The surface in question was a helical patch, mostly near the C-terminal end of a small bacterial protein. It mixed acidic side chains with amides, a lysine, a tryptophan and a few small greasy spots, so a binder there had both charge and shape to satisfy. The target was a DUF1858 domain-containing protein from Bacillota, and the binder was a nanobody that covered the patch with its three CDR loops.

Target sequence: MSEKKGETITGSWPIFRVLQIYPEAREVFQNHGMPCSDCMASVNESIAQGARMHGLDLTKLLVDLNNLWEGE

Starting nanobody: QVQLQESGGGTVQPGGSLKLSCSAAPEIRSKIKFMGWFRQAPGQEREFVAGISRKRGNTYYADSVKGRFTISRDNAMNAVYLQMNSVKAEDTAVYYCAANTRGFGLLEAEGYNYWGQGTQVTVSS

Here is the predicted structure of the unmutated complex.
Amino acid sequence: MSEKKGETITGSWPIFRVLQIYPEAREVFQNHGMPCSDCMASVNESIAQGARMHGLDLTKLLVDLNNLWEGE
Amino acid sequence: QVQLQESGGGTVQPGGSLKLSCSAAPEIRSKIKFMGWFRQAPGQEREFVAGISRKRGNTYYADSVKGRFTISRDNAMNAVYLQMNSVKAEDTAVYYCAANTRGFGLLEAEGYNYWGQGTQVTVSS
Repeated sequence: MSEKKGETITGSWPIFRVLQIYPEAREVFQNHGMPCSDCMASVNESIAQGARMHGLDLTKLLVDLNNLWEGE
Repeated sequence: QVQLQESGGGTVQPGGSLKLSCSAAPEIRSKIKFMGWFRQAPGQEREFVAGISRKRGNTYYADSVKGRFTISRDNAMNAVYLQMNSVKAEDTAVYYCAANTRGFGLLEAEGYNYWGQGTQVTVSS
């Protein structure tokens, strides 16, 4: 896996990997309308795929995800 | 009390340049996670123009202004600036400075807790 803490989160990242690295991302997904409550059910689903499935704005979602550590 | 104060609005010719400034009151500076510029033309919704994050200084732009507008800030996020170059008639709007203290909804007006009063930018020949 090439996804690492501190790297830019892109639409190609698996949702489970984002949640592994940044558990707080669950709240971001929920606030956008993607209740990814069980990462095992979504193991290989990418952020872009999940956004498409739920009719979400991928750009707005990625900006919020890439600024999670601004709250640390 | 005024928490955000814009300045720098005015009239500019097409193709010209203008720089907007926004200062944040000391009371809110430590709470700010993201600063944004929005604009609203008559009959339109407020739209995101540009934004900058507090810690890392990451910048974001609406597609309509990429390559023409630049957002910047001072080190303490006491002020943010919007350099507007190569302006077009479609840039005519009231420009609002806004601050987000939540950490999400960064490209949406609904995510912002503090707003300035707005400054008019008019692009006319």

Residues were counted straight along each chain, not by an antibody numbering scheme. The structures were computed, not measured, and so was every effect on binding, judged by how a structure prediction model rated the interface.

In the starting model, CDR2 ran along the target's W69, E70 and E72, with Y60 reaching V63 and N67. CDR3 lay across N31, T59, K60, V63, D64 and N67, and K33 in CDR1 touched G71.

The first variant carried G103L, in CDR3. Its predicted affinity increased, and it became the running best. G103 had barely reached the target's D64; L103 packed against E70 instead, and the binder's K55 now also packed on W69. Glycine has no side chain to bury, so the added nonpolar surface probably helped.

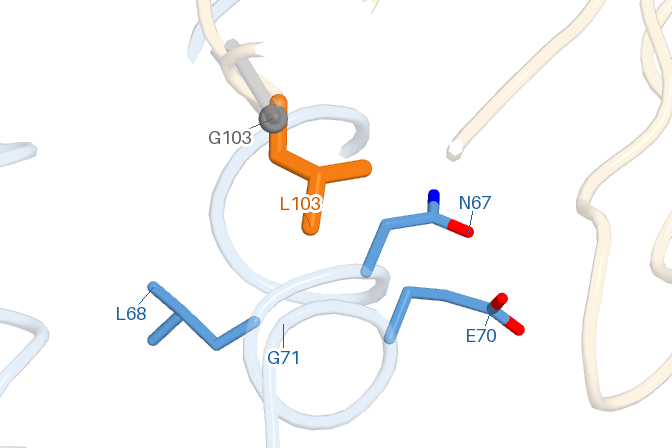
G103L in close-up, with the old side chain in gray, the new one in orange and the target's N67, L68, E70 and G71 in blue. Only one of the repeated predictions is pictured each time, with dashes for its possible hydrogen bonds; only those that persist from model to model count as bonds in the text.

Next came F34P, in CDR1. This variant was far less likely to bind, by the model, and the running best stayed. F34 had packed on the target's N67. With proline the model settled on no trustworthy placement, so there were no new contacts to read. The loss of the aromatic ring was one plausible contributor.

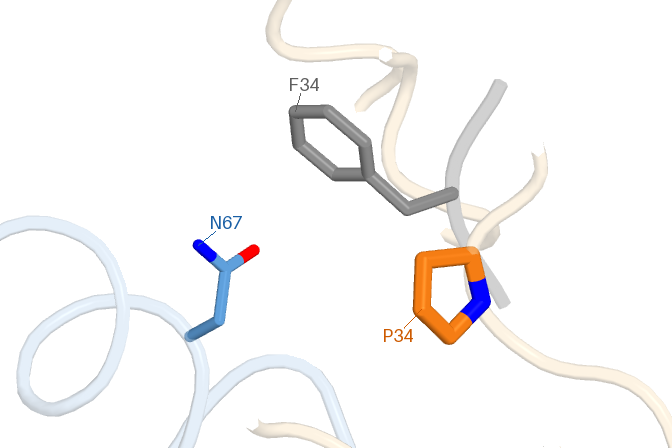
F34P in CDR1, shown beside the target's N67.

The same position was then changed to methionine, F34M. That was expected to reduce affinity, though less drastically than proline, and it was not kept. M34 only grazed N67, where the phenylalanine had packed. Elsewhere, L103 lost its packing on E70 and L107 lost T59. Methionine is nonpolar too, so the aromatic ring itself may have been what counted.

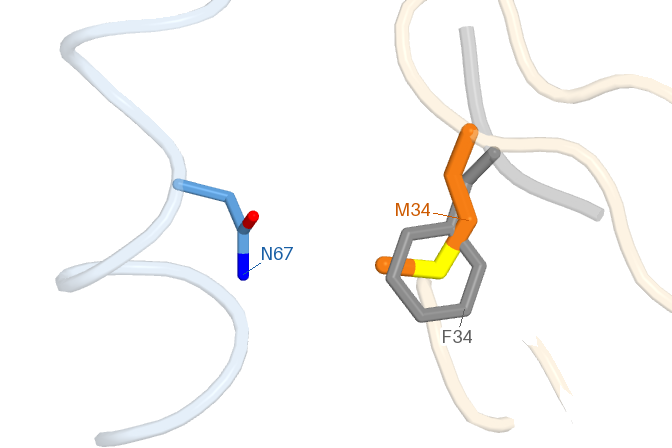
F34M in CDR1, shown beside the target's N67.

R56I moved us to CDR2. Predicted affinity was essentially unchanged, and the running best stood. R56 had packed on the target's W69 and made a hydrogen bond to E70 through its own backbone; I56 did both as well. K55 lost its packing on W69, at no visible cost. The arginine's charge did not seem to be needed here.

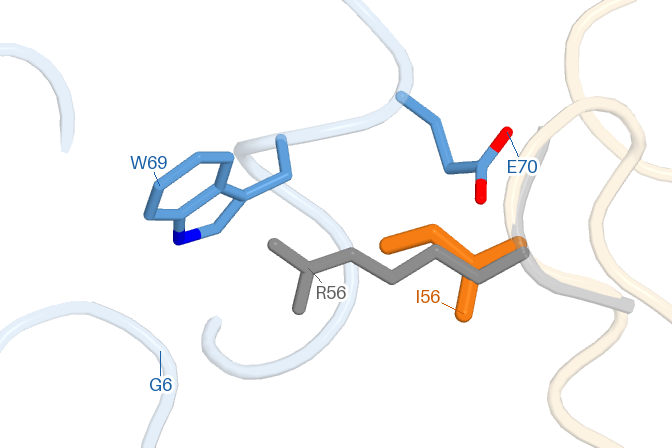
R56I in CDR2, shown with the target's W69 and E70 nearby.

Two residues back, the change was R54Y. The model saw no real difference in binding, so it was not carried forward. R54 had given E70 a backbone hydrogen bond, while Y54 scarcely met that residue. R56 picked up packing on E70 as K55 let go of W69, and the gain may have offset the losses.

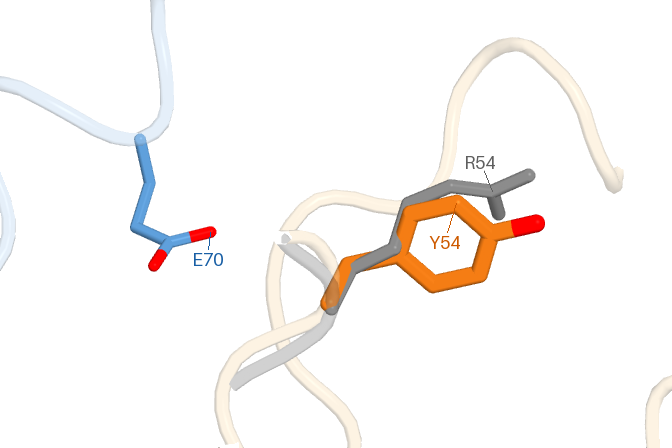
R54Y in CDR2, shown beside the target's E70.

R54W put a larger aromatic at the same place. Again the variant was rated about level with the running best, which stayed as it was. W54 kept the backbone hydrogen bond to E70, although K55 lost its packing on that residue. Across both variants, position 54 looked tolerant, perhaps because its arginine side chain had made no listed contact of its own.

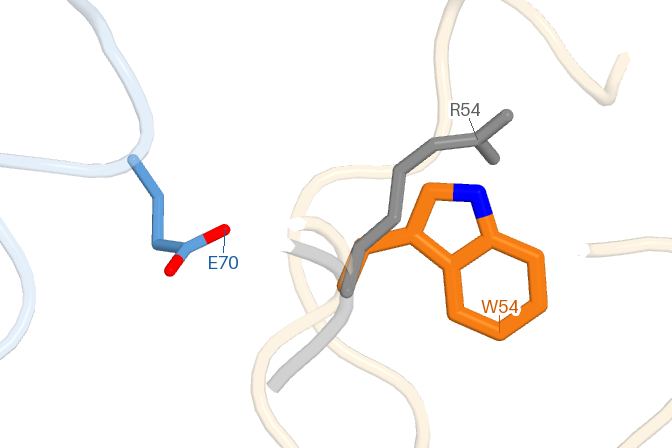
R54W in CDR2, shown beside the target's E70.

Back in CDR3, the change was G105Q. Predicted affinity held steady, and the running best was retained. G105 had made a backbone hydrogen bond to the target's D64, and Q105 made the same one. The new side chain was polar but found no partner in the model, which fits a neutral result.

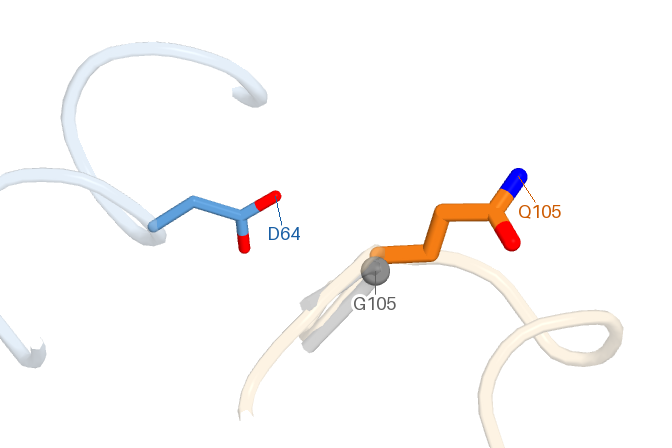
G105Q in CDR3, shown beside the target's D64.

F104S followed, right next door. It was expected to bind about as well as the running best, and was not adopted. F104 had packed on the target's N31 and H32; S104 gave that up for a hydrogen bond to N31, while K55 lost W69. A polar contact seems to have stood in for the lost aromatic packing.

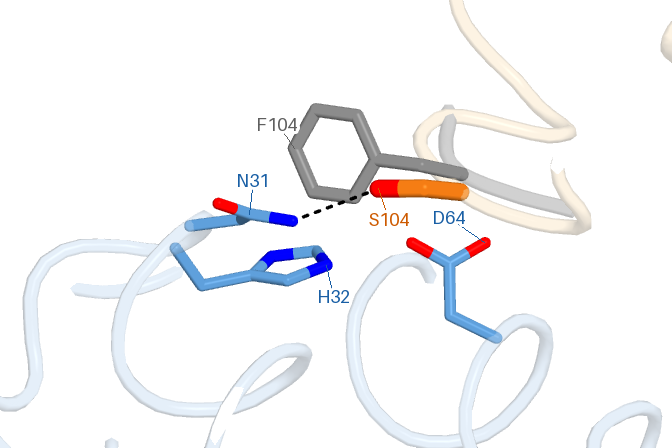
F104S in CDR3, shown with the target's N31, H32 and D64.

In CDR2, S53G was the next change. It was less likely to bind, by the model, and the running best remained. S53 had both packed on and hydrogen-bonded to the target's E70; G53 only brushed E70 and N67. K33 gained packing on G71, but K55 lost W69. Glycine has no hydroxyl to offer an acidic residue, which probably explains much of the drop.

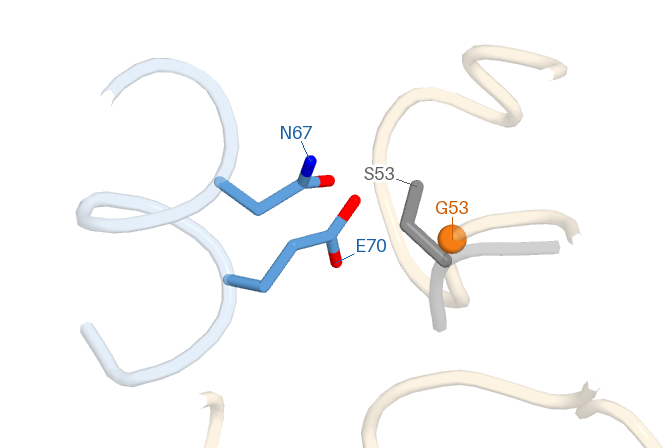
S53G in CDR2, shown with the target's N67 and E70.

L107F came next, in CDR3. Predicted affinity fell sharply, and the change was dropped. L107 had packed on the target's T59, K60 and V63. For F107 the model offered no pose it trusted, so the contacts could not show what failed. Phenylalanine is bulkier than leucine, and the extra size may not have fitted there.

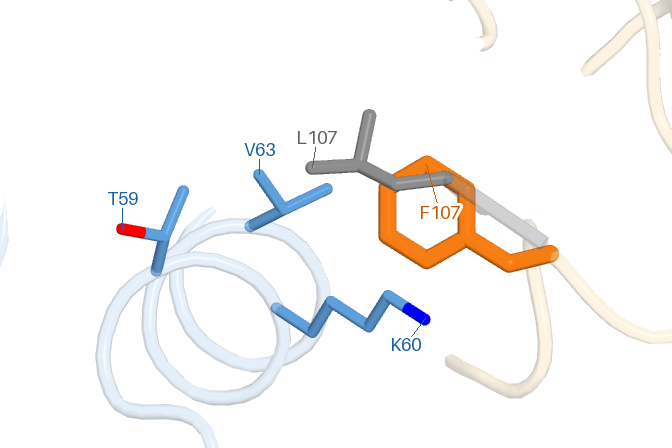
L107F in CDR3, shown with the target's T59, K60 and V63.

K33T returned us to CDR1. The model expected it to reduce affinity, and the running best held. K33 had made only marginal contact with the target's E70 and G71, whereas T33 packed on E70. L103 also gained L68 and F104 gained V28, against a loss of T59 by L107. The contact list therefore did not account for the drop; losing a positive charge close to an acidic residue might.

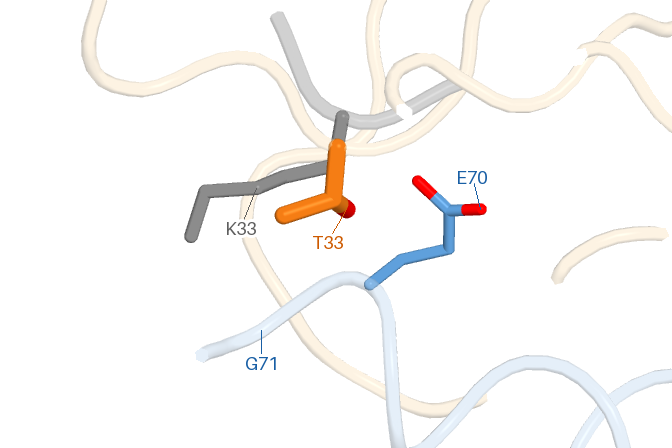
K33T in CDR1, shown with the target's E70 and G71.

Position 104 came up again as F104P. This variant's predicted affinity decreased, and it was set aside. F104 had packed on N31 and H32; P104 packed on N31 and D64, so direct contact was not lost. L103 gained L68, but Y60 lost its packing on N67 and L107 lost T59. Proline's rigidity may have disturbed the neighboring contacts.

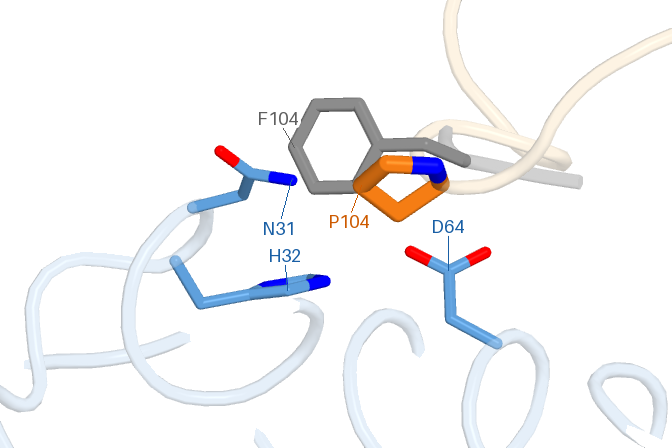
F104P in CDR3, shown with the target's N31, H32 and D64.

Y60M took us to the far end of CDR2. It was predicted to be much less likely to bind, so the running best was unchanged. Y60 had packed on the target's V63 and N67 and hydrogen-bonded to N67. With M60 no reliable pose emerged. Methionine can offer nonpolar contact but lacks tyrosine's hydroxyl and ring, and one or both were probably needed.

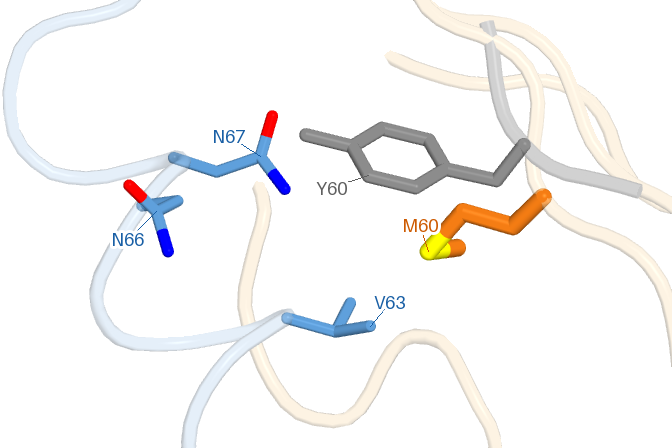
Y60M in CDR2, shown with the target's V63, N66 and N67.

Then position 105 again, this time as G105R. This one was expected to enhance affinity, and it became the running best, with L103 still in place. The backbone hydrogen bond to D64 survived, and the R105 side chain added a hydrogen bond to the backbone of the target's N31. Q105 had made no such bond; arginine's greater length may have allowed it.

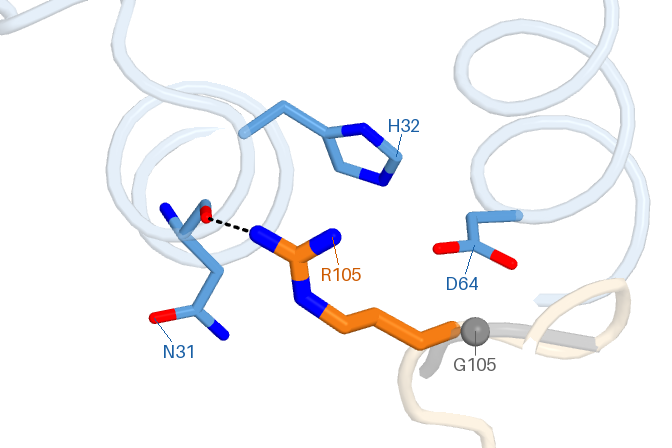
G105R in CDR3, shown with the target's N31, H32 and D64.

S53Y revisited the serine in CDR2. The model rated binding far weaker, and the running best stayed. S53 had packed on and hydrogen-bonded to E70, and for Y53 no dependable placement came back. Tyrosine also has a hydroxyl, so the missing chemistry was not the obvious problem; its much larger size was the likelier one.

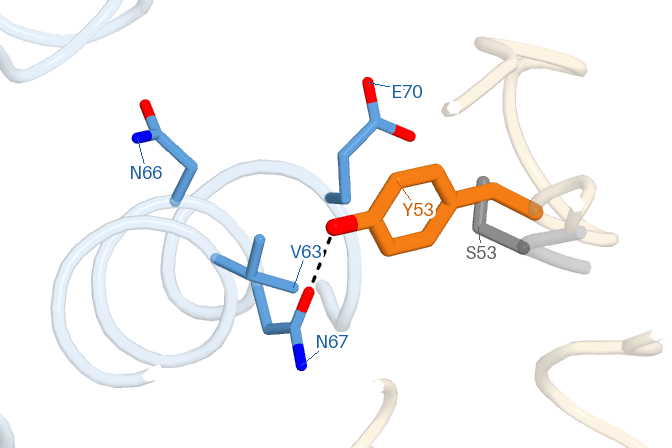
S53Y in CDR2, shown with the target's V63, N66, N67 and E70.

F104L was the next change in CDR3, made alongside L103 and R105. Predicted affinity increased once more, and this variant took over as the running best. F104 had packed on N31 alone in that model; L104 packed on E27, V28 and N31. R105 also gained a side-chain hydrogen bond to N31 and packing on H32. A smaller nonpolar side chain seems to have suited this spot, with V28 as a greasy partner.

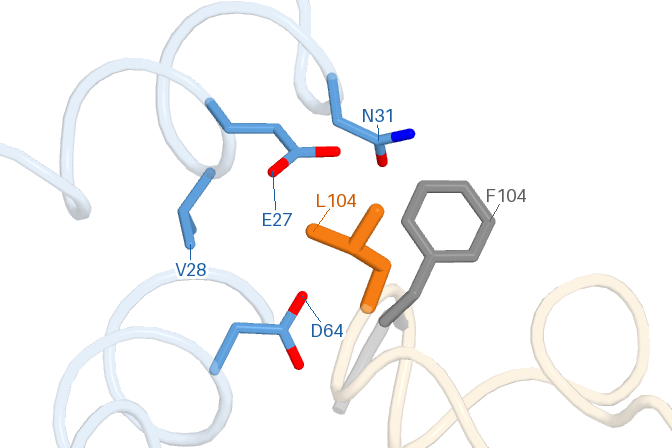
F104L in CDR3, shown with the target's E27, V28, N31 and D64.

L106F changed the neighboring leucine. It was far less likely to bind, by the model, and was not kept. L106 had packed on the target's V63, D64 and N67 and made a backbone hydrogen bond to D64. F106 gave no pose worth reading, so the cause stayed open, though the added bulk was a reasonable suspect.

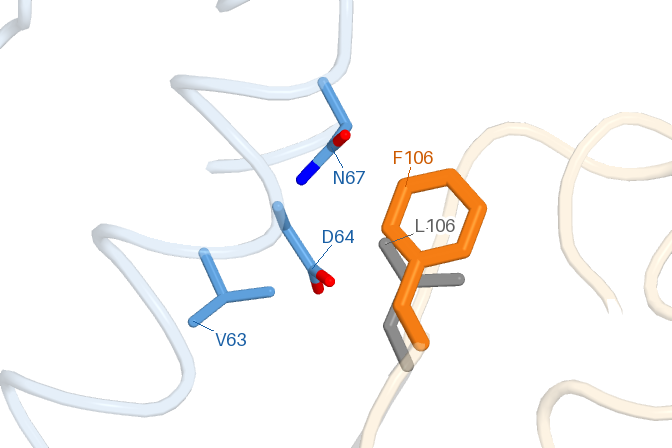
L106F in CDR3, shown with the target's V63, D64 and N67.

That left the variant with G103L, G105R and F104L as the overall best, with a predicted affinity far above the starting design's.

Final nanobody: QVQLQESGGGTVQPGGSLKLSCSAAPEIRSKIKFMGWFRQAPGQEREFVAGISRKRGNTYYADSVKGRFTISRDNAMNAVYLQMNSVKAEDTAVYYCAANTRLLRLLEAEGYNYWGQGTQVTVSS

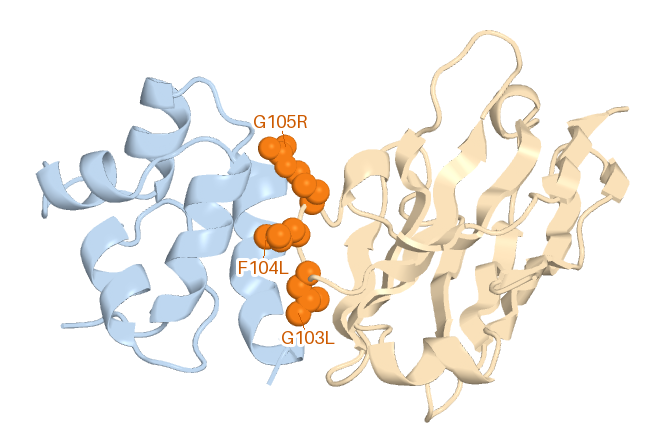
The whole final complex, with the target in pale blue, the nanobody in pale orange and the changed side chains L103, L104 and R105 as orange spheres.

So what did this target want from a binder, as far as the predictions went? In CDR3, they favored leucines at 103, 104, 106 and 107 and an arginine at 105. L106 and L107 lay against V63 and its neighbors, and phenylalanine at either was heavily penalized. At 104, leucine beat phenylalanine, but only with L103 and R105 already present; serine was neutral and proline worse in the earlier background. At 105, arginine's side chain reached N31, while glutamine added nothing.

In CDR2, the predictions favored a small, polar serine at 53 facing E70, since glycine cost affinity and tyrosine cost far more. They also favored keeping Y60 against V63 and N67. Positions 54 and 56 tolerated the changes tried, so they looked like freer places to vary. In CDR1, F34 was worth keeping over methionine or proline, and K33 over threonine, though the reason for the lysine was less clear.

The final model also showed two salt bridges, from the binder's R102 to the target's E27 and from the binder's E108 to the target's K60. Neither binder residue was ever changed, so their worth was untested. The broad advice was to match charge with opposite charge, fill the small greasy spots with leucine, and avoid extra bulk at 53, 106 and 107. Whether any of these nanobodies really binds remained unknown.